# Mutating a minibinder against a PLD phosphodiesterase domain-containing protein

The starting design is an 84-residue minibinder that lies against a strand of its target, a PLD phosphodiesterase domain-containing protein from Pentapetalae.

Target sequence: MSNKQRIVKLFCPLVSKAVWLVVWDEQRLDLGSIARTFGLDPSTLKLNGHFISRGVDFIASSVTWNSLISFFSARGFSTGKNHQDALIVDGKLTKLGSNNMKSSWDSSLWVISFDH

Starting binder: SMNVKVNLRFLGIEEYIDDYDEDGKPVYETAKVYDITIEDDKGEIITGRAIFESNGNQTFEFQKKEDALRFLELWPYVKKKLEQ

The two are predicted to dock like this:
């Protein structure tokens, strides 16, 4: 199997929160999981200033991590490969997500997700 | 073949907006949240958080890189335990 493991750093300035995602090149983006991780409304979610939610003018939620990283790399955006190159996450807080912002953890979170 | 011990301590249920439908209405999902403890066959322990969404997606969170990477090595055995 040639599905390469990739570590992607996300940083959300709004909540001053960074996470490291462990993903695979052929894994589809999980917009709900990303939005939940930062307490954001998925319809407002942006990565590097690009809307990720479904729609004609958005990056489709069915894209793979490899496709997304290639898209950003080709356009000179960050690709999340190290702490100086984090993908910038933006969006609006949800009422439900505000309850998840409290954390006693003193380091960046490492997140691994599997689809059913 | 490796045997692992997996313990889940239930923490609660989260509700969140997962997506929006074609009409622009929010699609809510729920997730069951646990503390997860995994002991490998040498007795070494990693701890983290497990989040099981009602749609079947599974998310695991760790505070340390080495624990996340070790979890990936153990995942085939952990997955079997969780399916029991």
């Amino acid at each position: 199997m040639s599905n390469k493991q990739r570590i992607v750093k996300l940083f959300c300035p709004l909540v001053s929160k960074a996470v490291w995602l462990v993903v695979w090149d052929e894994q589809r983006l999980d917009l709900g999981s990303i939005a939940r991780t930062f307490g954001l409304d998925p319809s407002t979610l942006k990565l590097n200033g690009h809307f990720i939610s479904r729609g004609v003018d958005f990056i489709a939620s069915s894209v793979t991590w490899n496709s997304l990283i290639s898209f950003f790399s080709a356009r000179g955006f960050s690709t999340g490969k190290n702490h100086q190159d984090a993908l910038i996450v933006d969006g609006k807080l949800t009422k439900l997500g505000s309850n998840n912002m409290k954390s006693s953890w003193d380091s960046s979170l490492w997140v691994i997700s599997f689809d059913h | 073949s490796m045997n692992v011990k997996v313990n889940l301590r239930f923490l609660g249920i989260e509700e969140y907006i997962d997506d929006y439908d074609e009409d622009g209405k929010p699609v809510y999902e729920t997730a069951k949240v646990y503390d997860i403890t995994i002991e490998d066959d040498k007795g070494e322990i990693i701890t983290g958080r497990a989040i099981f969404e009602s749609n079947g997606n599974q998310t695991f969170e760790f505070q340390k890189k080495e624990d996340a990477l070790r979890f990936l090595e153990l995942w085939p055995y952990v997955k079997k335990k969780l399916e029991q």

The binder's fourth strand pairs with the target through backbone hydrogen bonds from Q58, F60 and F62 to target F114, I112 and W110. Its first helix covers a hydrophobic patch, while its first strand reaches a more polar surface around target R36 and D41.

The structures here are computed, so every effect on binding is a prediction rather than a measurement. Each round mutates the baseline, meaning the best design so far. Residues belong to the binder unless marked as the target's.

## Round 1: I51Y+N55Y

I51, in strand 3, grazes target R36, and loop residue N55 grazes target H116. True or false: I51Y+N55Y would outperform the baseline.

Prediction: False, the two would roughly tie. Both tyrosines remain marginal contacts, so their rings probably bury little extra surface.

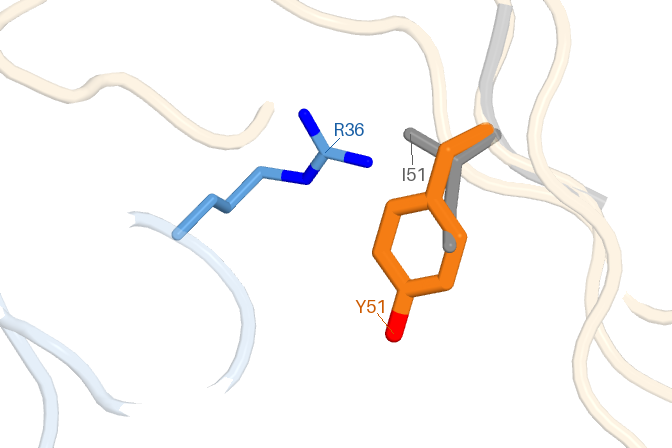
I51Y beside target R36, with the old side chain gray, the new one orange and the target blue. These views use one predicted model apiece and draw its polar contacts as dashes; the text follows the consensus of the predictions, so the two can differ.

## Round 2: L72K

L72, in helix 1, nestles against target V22, W24 and I112. Does L72K affect binding?

Prediction: It seems to: binding weakens. The variant cannot be placed reliably on the target, so its contacts are unknown. A charged lysine is probably costly to bury in this hydrophobic patch.

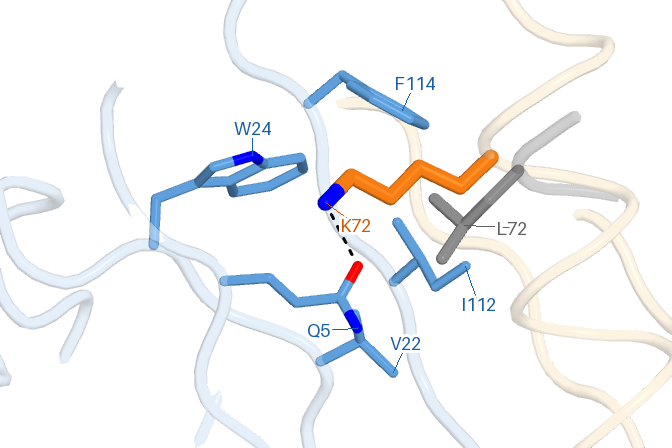
L72K with target V22, W24 and I112.

## Round 3: E14L+E29R

E14, in strand 1, brushes target R36, while E29, in strand 2, has no consistent partner. Is E14L+E29R an upgrade?

Prediction: Yes, a large upgrade, and it becomes the baseline. R29 forms a salt bridge with target D30, while L14 still only brushes target R36. Replacing a negative charge with a positive one near an aspartate plausibly helps, though the two mutations are not tested separately.

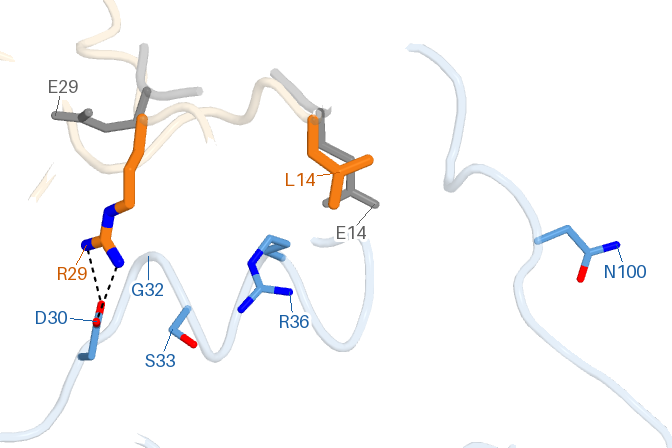
E14L+E29R with target D30, S33 and R36.

## Round 4: R29K+R49K

R29 pairs with target D30, and R49, in strand 3, skims target M101. Is R29K+R49K likely to reinforce the interaction?

Prediction: No, it is likely to be severely undermined. Neither lysine holds a lasting contact, and N57 loses a hydrogen bond to target D30. Charge is conserved, so arginine's reach and hydrogen-bonding geometry may matter at one or both sites.

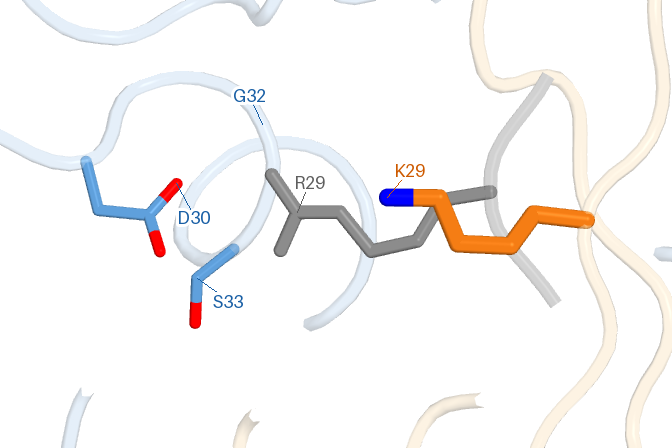
R29K with target D30, G32 and S33.

## Round 5: Y20E+F71M

Y20, in strand 1, hydrogen-bonds to target D41 and rests against target S43. F71, in helix 1, covers target I112 and F114. Is the Y20E+F71M variant a stronger or weaker binder than the baseline?

Prediction: Much weaker. E20 disengages, and M71 keeps only target I112. Losing either ring could be costly, and target D41 may repel the glutamate.

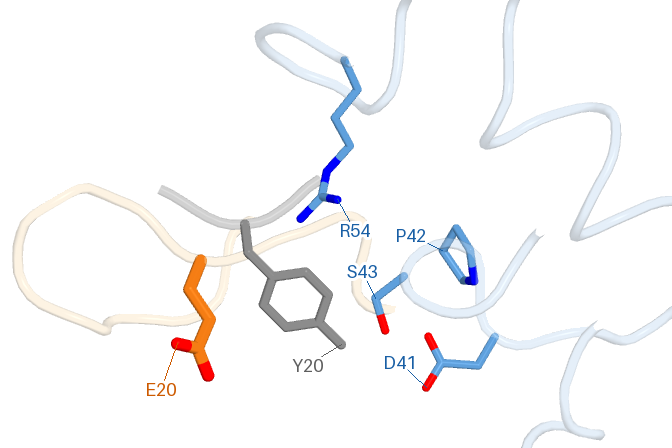
Y20E with target D41, P42 and S43.

## Round 6: D19S

In the baseline, D19 of strand 1 only grazes target P42 and R54. If we introduce D19S, should we expect the binder to improve?

Prediction: Yes, improvement is expected, and D19S joins the baseline. Serine keeps just a light touch on target P42. The contacts do not explain the gain, though shedding a poorly paired charge might help.

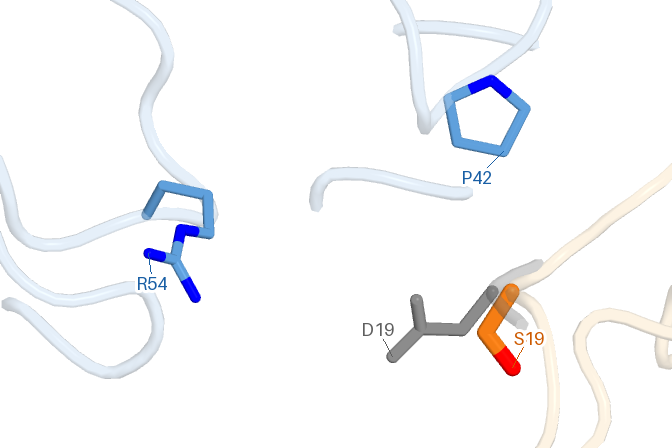
D19S with target P42 and R54.

## Round 7: Q58V+F62M

In strand 4, Q58 and F62 make backbone bonds to target F114 and W110, and the F62 ring leans on target I112. True or false: Q58V+F62M would outperform the baseline.

Prediction: False, it would underperform. The backbone bonds survive, but M62 lacks the packing against target I112. That may explain the decline, though this round cannot separate the mutations.

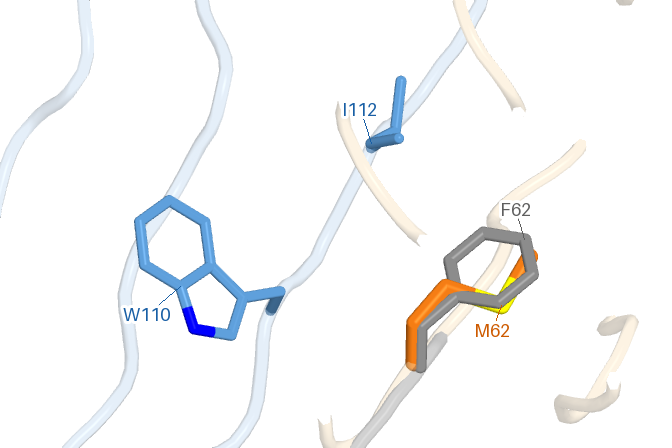
F62M with target W110 and I112.

## Round 8: I17L+F62K

I17, in strand 1, sits against target P42, while F62 meets target W110 and I112. Does I17L+F62K affect binding?

Prediction: It seems to: binding weakens sharply. The binder shifts, L17 disengages and Y20 loses target D41. K62 keeps the backbone bond but not the packing. As in round 7, strand pairing alone appears insufficient here, although the altered branching at position 17 may also contribute.

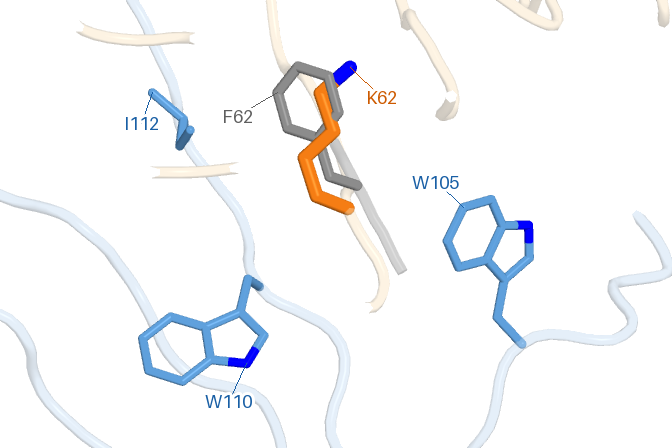
F62K with target W105, W110 and I112.

## Round 9: S19Q+Q58V

S19 lightly touches target P42, and Q58 pairs with the backbone of target F114. Is S19Q+Q58V an upgrade?

Prediction: No, more of a sidegrade, so the baseline stays. Both new residues keep the old contacts. Q58V seems tolerated, perhaps because this position binds through its backbone, making F62M the likelier cause of the decline in round 7.

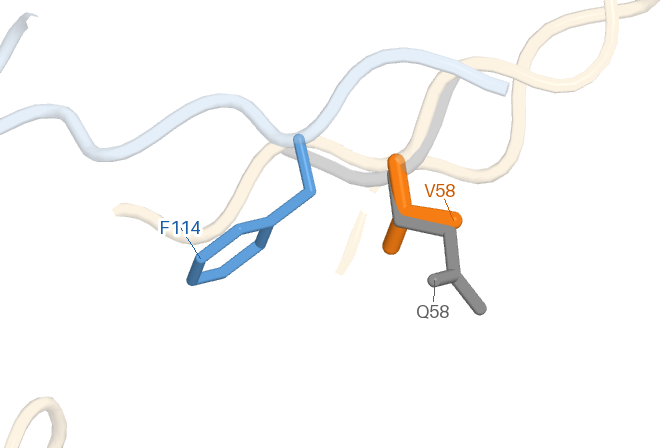
Q58V with target F114.

## Round 10: D18M+E61V

D18, in strand 1, lies near the similarly charged target D30. E61, in strand 4, rests on target L109 and V111. Is D18M+E61V likely to reinforce the interaction?

Prediction: No, it is likely to be greatly undermined. M18 grazes target F58, while V61 keeps the old partners and adds target W105. Less repulsion and more packing look favorable, so the contacts leave this result unexplained.

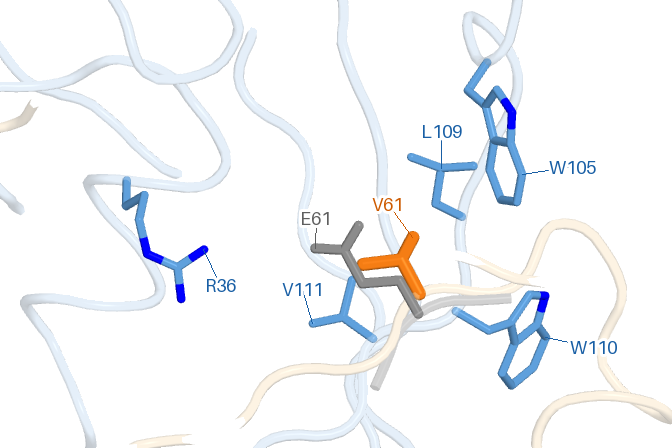
E61V with target W105, L109 and V111.

## Round 11: Y16N+T59I

Y16, in strand 1, lies against target R36 and hydrogen-bonds to it. T59, in strand 4, hydrogen-bonds to target S113. Does Y16N+T59I make a stronger or weaker binder?

Prediction: Far weaker. N16 still meets target R36 and I59 only skims its neighbors, with both hydrogen bonds gone. Either loss could matter, and isoleucine has no hydroxyl to offer the serine.

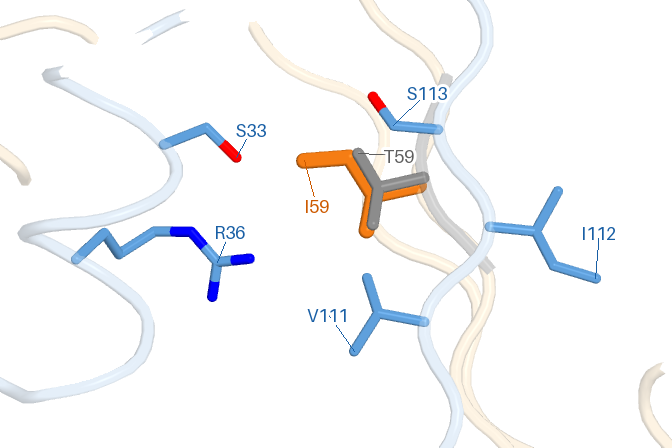
T59I with target S33, R36 and S113.

## Round 12: Y20Q+R29H

Y20 engages target D41 and S43, and R29 bridges to target D30. Should we expect Y20Q+R29H to improve the binder?

Prediction: No, expect a steep decline. Q20 hardly reaches the tyrosine's partners, and H29, shorter than arginine and mostly neutral, merely brushes target R36. A new salt bridge from D18 to target R36 apparently cannot offset these losses.

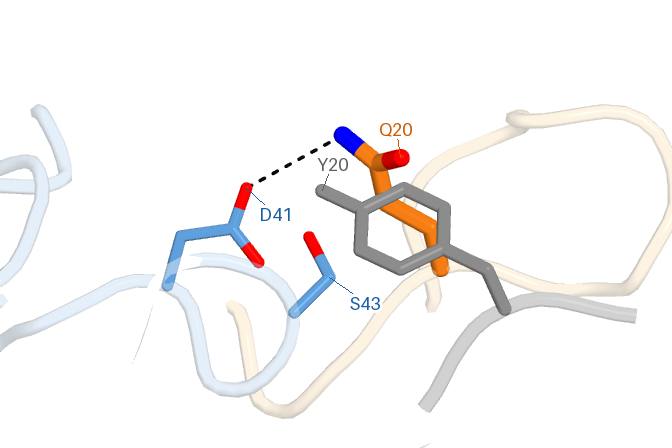
Y20Q with target D41 and S43.

## Round 13: V27I+Y28L

V27 and Y28, in strand 2, make no lasting contact with the target. True or false: V27I+Y28L would outperform the baseline.

Prediction: True, it would, and both mutations are carried forward. I27 stays off the target, and L28 just reaches target L96. So little contact hardly explains the gain; the pair may instead help settle the strand bearing R29.

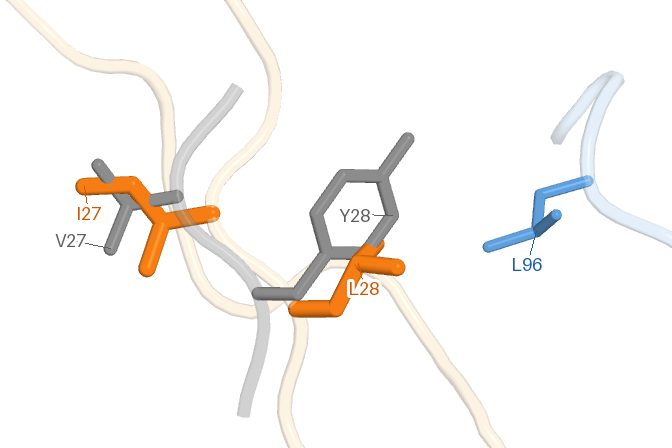
V27I+Y28L with target L96.

## Round 14: D18H+L72E

D18 sits near target D30, and L72 fits against target V22, W24 and I112. Does D18H+L72E affect binding?

Prediction: It seems to: binding weakens greatly. H18 hydrogen-bonds to target D30 and E72 to target Q5, but position 72 loses target V22 and I112. Together with round 2, this suggests that the patch disfavors either charge, though D18H may share the blame.

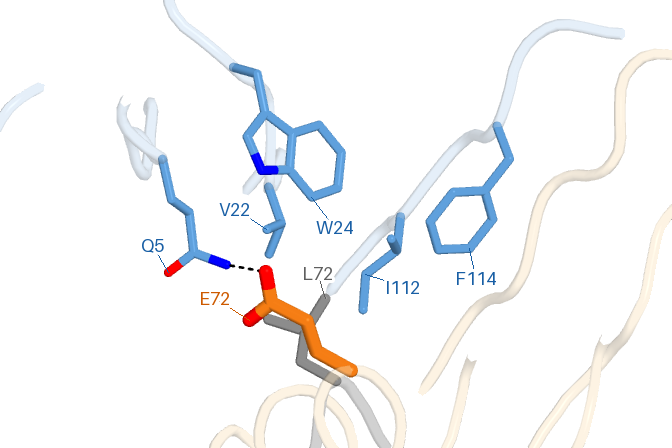
L72E with target Q5, V22, W24 and I112.

## Round 15: G12K+D18E

In strand 1, G12 skims target M101 and D18 neighbors target D30. Is G12K+D18E an upgrade?

Prediction: No, a sidegrade, and it is not kept. K12 finds no stable partner, and E18 brushes target G32 and P42. R29 and E53 gain hydrogen bonds to target S33 without evident benefit. Retaining an acid at position 18 may help the variant hold level.

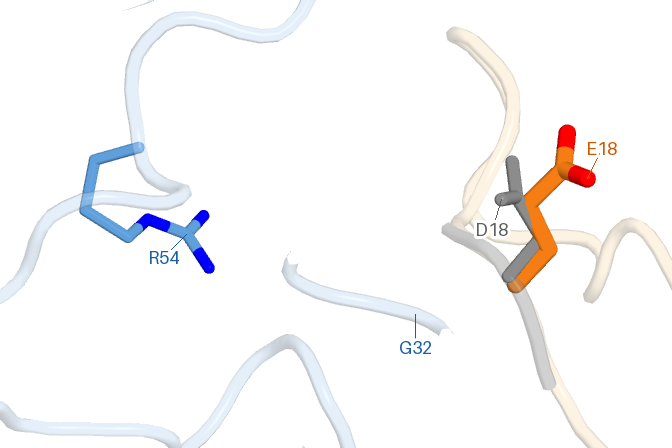
D18E with target G32 and R54.

## Round 16: L11G

L11, in strand 1, makes glancing contact with target M101. Is L11G likely to reinforce the interaction?

Prediction: No, it is likely left as is, and the baseline stands. Glycine gives up the contact, which probably contributes little.

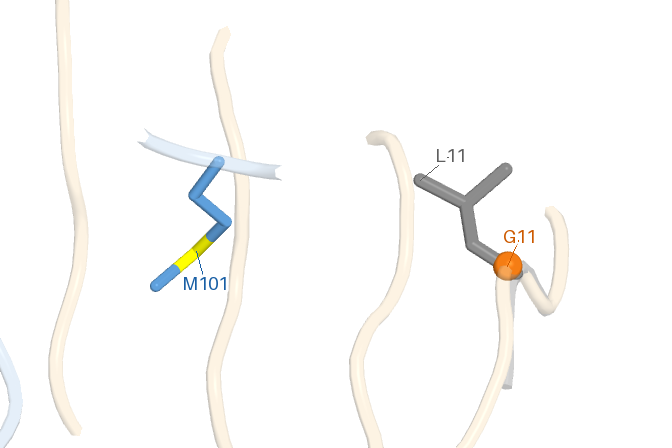
L11G with target M101.

## Round 17: V33L+G56S

V33, in strand 2, grazes target M101, and G56, in strand 4, grazes target H116. Is the V33L+G56S variant a stronger or weaker binder than the baseline?

Prediction: Much weaker. S56 settles against target H116, but L33 disengages, I17 loses its contact with target L96, and the bridge from R29 to target D30 breaks. Added bulk or the loss of glycine's backbone freedom may distort the sheet.

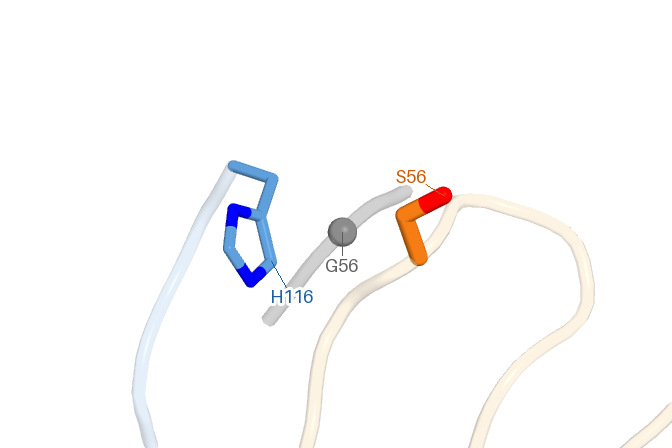
G56S with target H116.

## The final design

The best design is the round 13 variant, carrying E14L+D19S+V27I+Y28L+E29R. It is predicted to bind far better than the start, with a confidently modeled interface in which L14 rests against target M101.

Final binder: SMNVKVNLRFLGILEYIDSYDEDGKPILRTAKVYDITIEDDKGEIITGRAIFESNGNQTFEFQKKEDALRFLELWPYVKKKLEQ

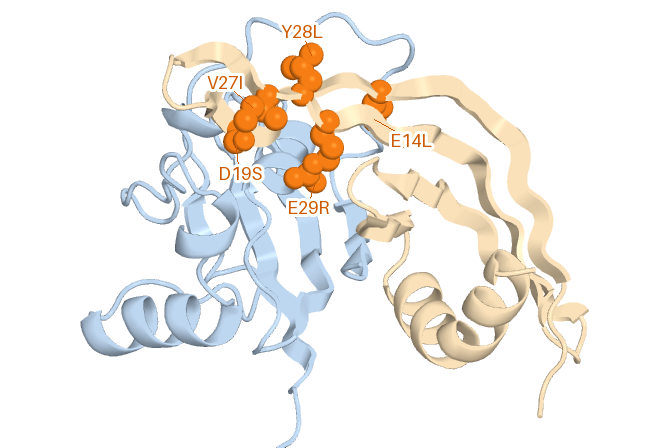
The final complex, with the target pale blue, the binder pale orange and side chains that differ from the start as orange spheres.

## What this target wants from a binder

The predictions favor backbone pairing through positions 58, 60 and 62, supported by hydrophobic side chains. F60, F62, F71, L72 and W75 together cover target V22, W24, I112 and F114. Position 58 appears to accept valine, whereas 62 fares best with phenylalanine and 72 with leucine.

Among the polar contacts, they favor arginine at 29 for target D30, tyrosines at 16 and 20 for target R36 and D41, and threonine at 59 for target S113. Nearby, they favor isoleucine at 17, serine over aspartate at 19, and aliphatic residues at 14, 27 and 28. Most of these preferences come from paired mutations and remain inferences.

The predictions argue against charge at 62 or 72, shorter substitutes for R29, and giving up the interface's aromatic rings. They also suggest caution in removing the acids at 18 and 61 or enlarging residues 33 and 56, since variants that gain a contact can still lose predicted affinity.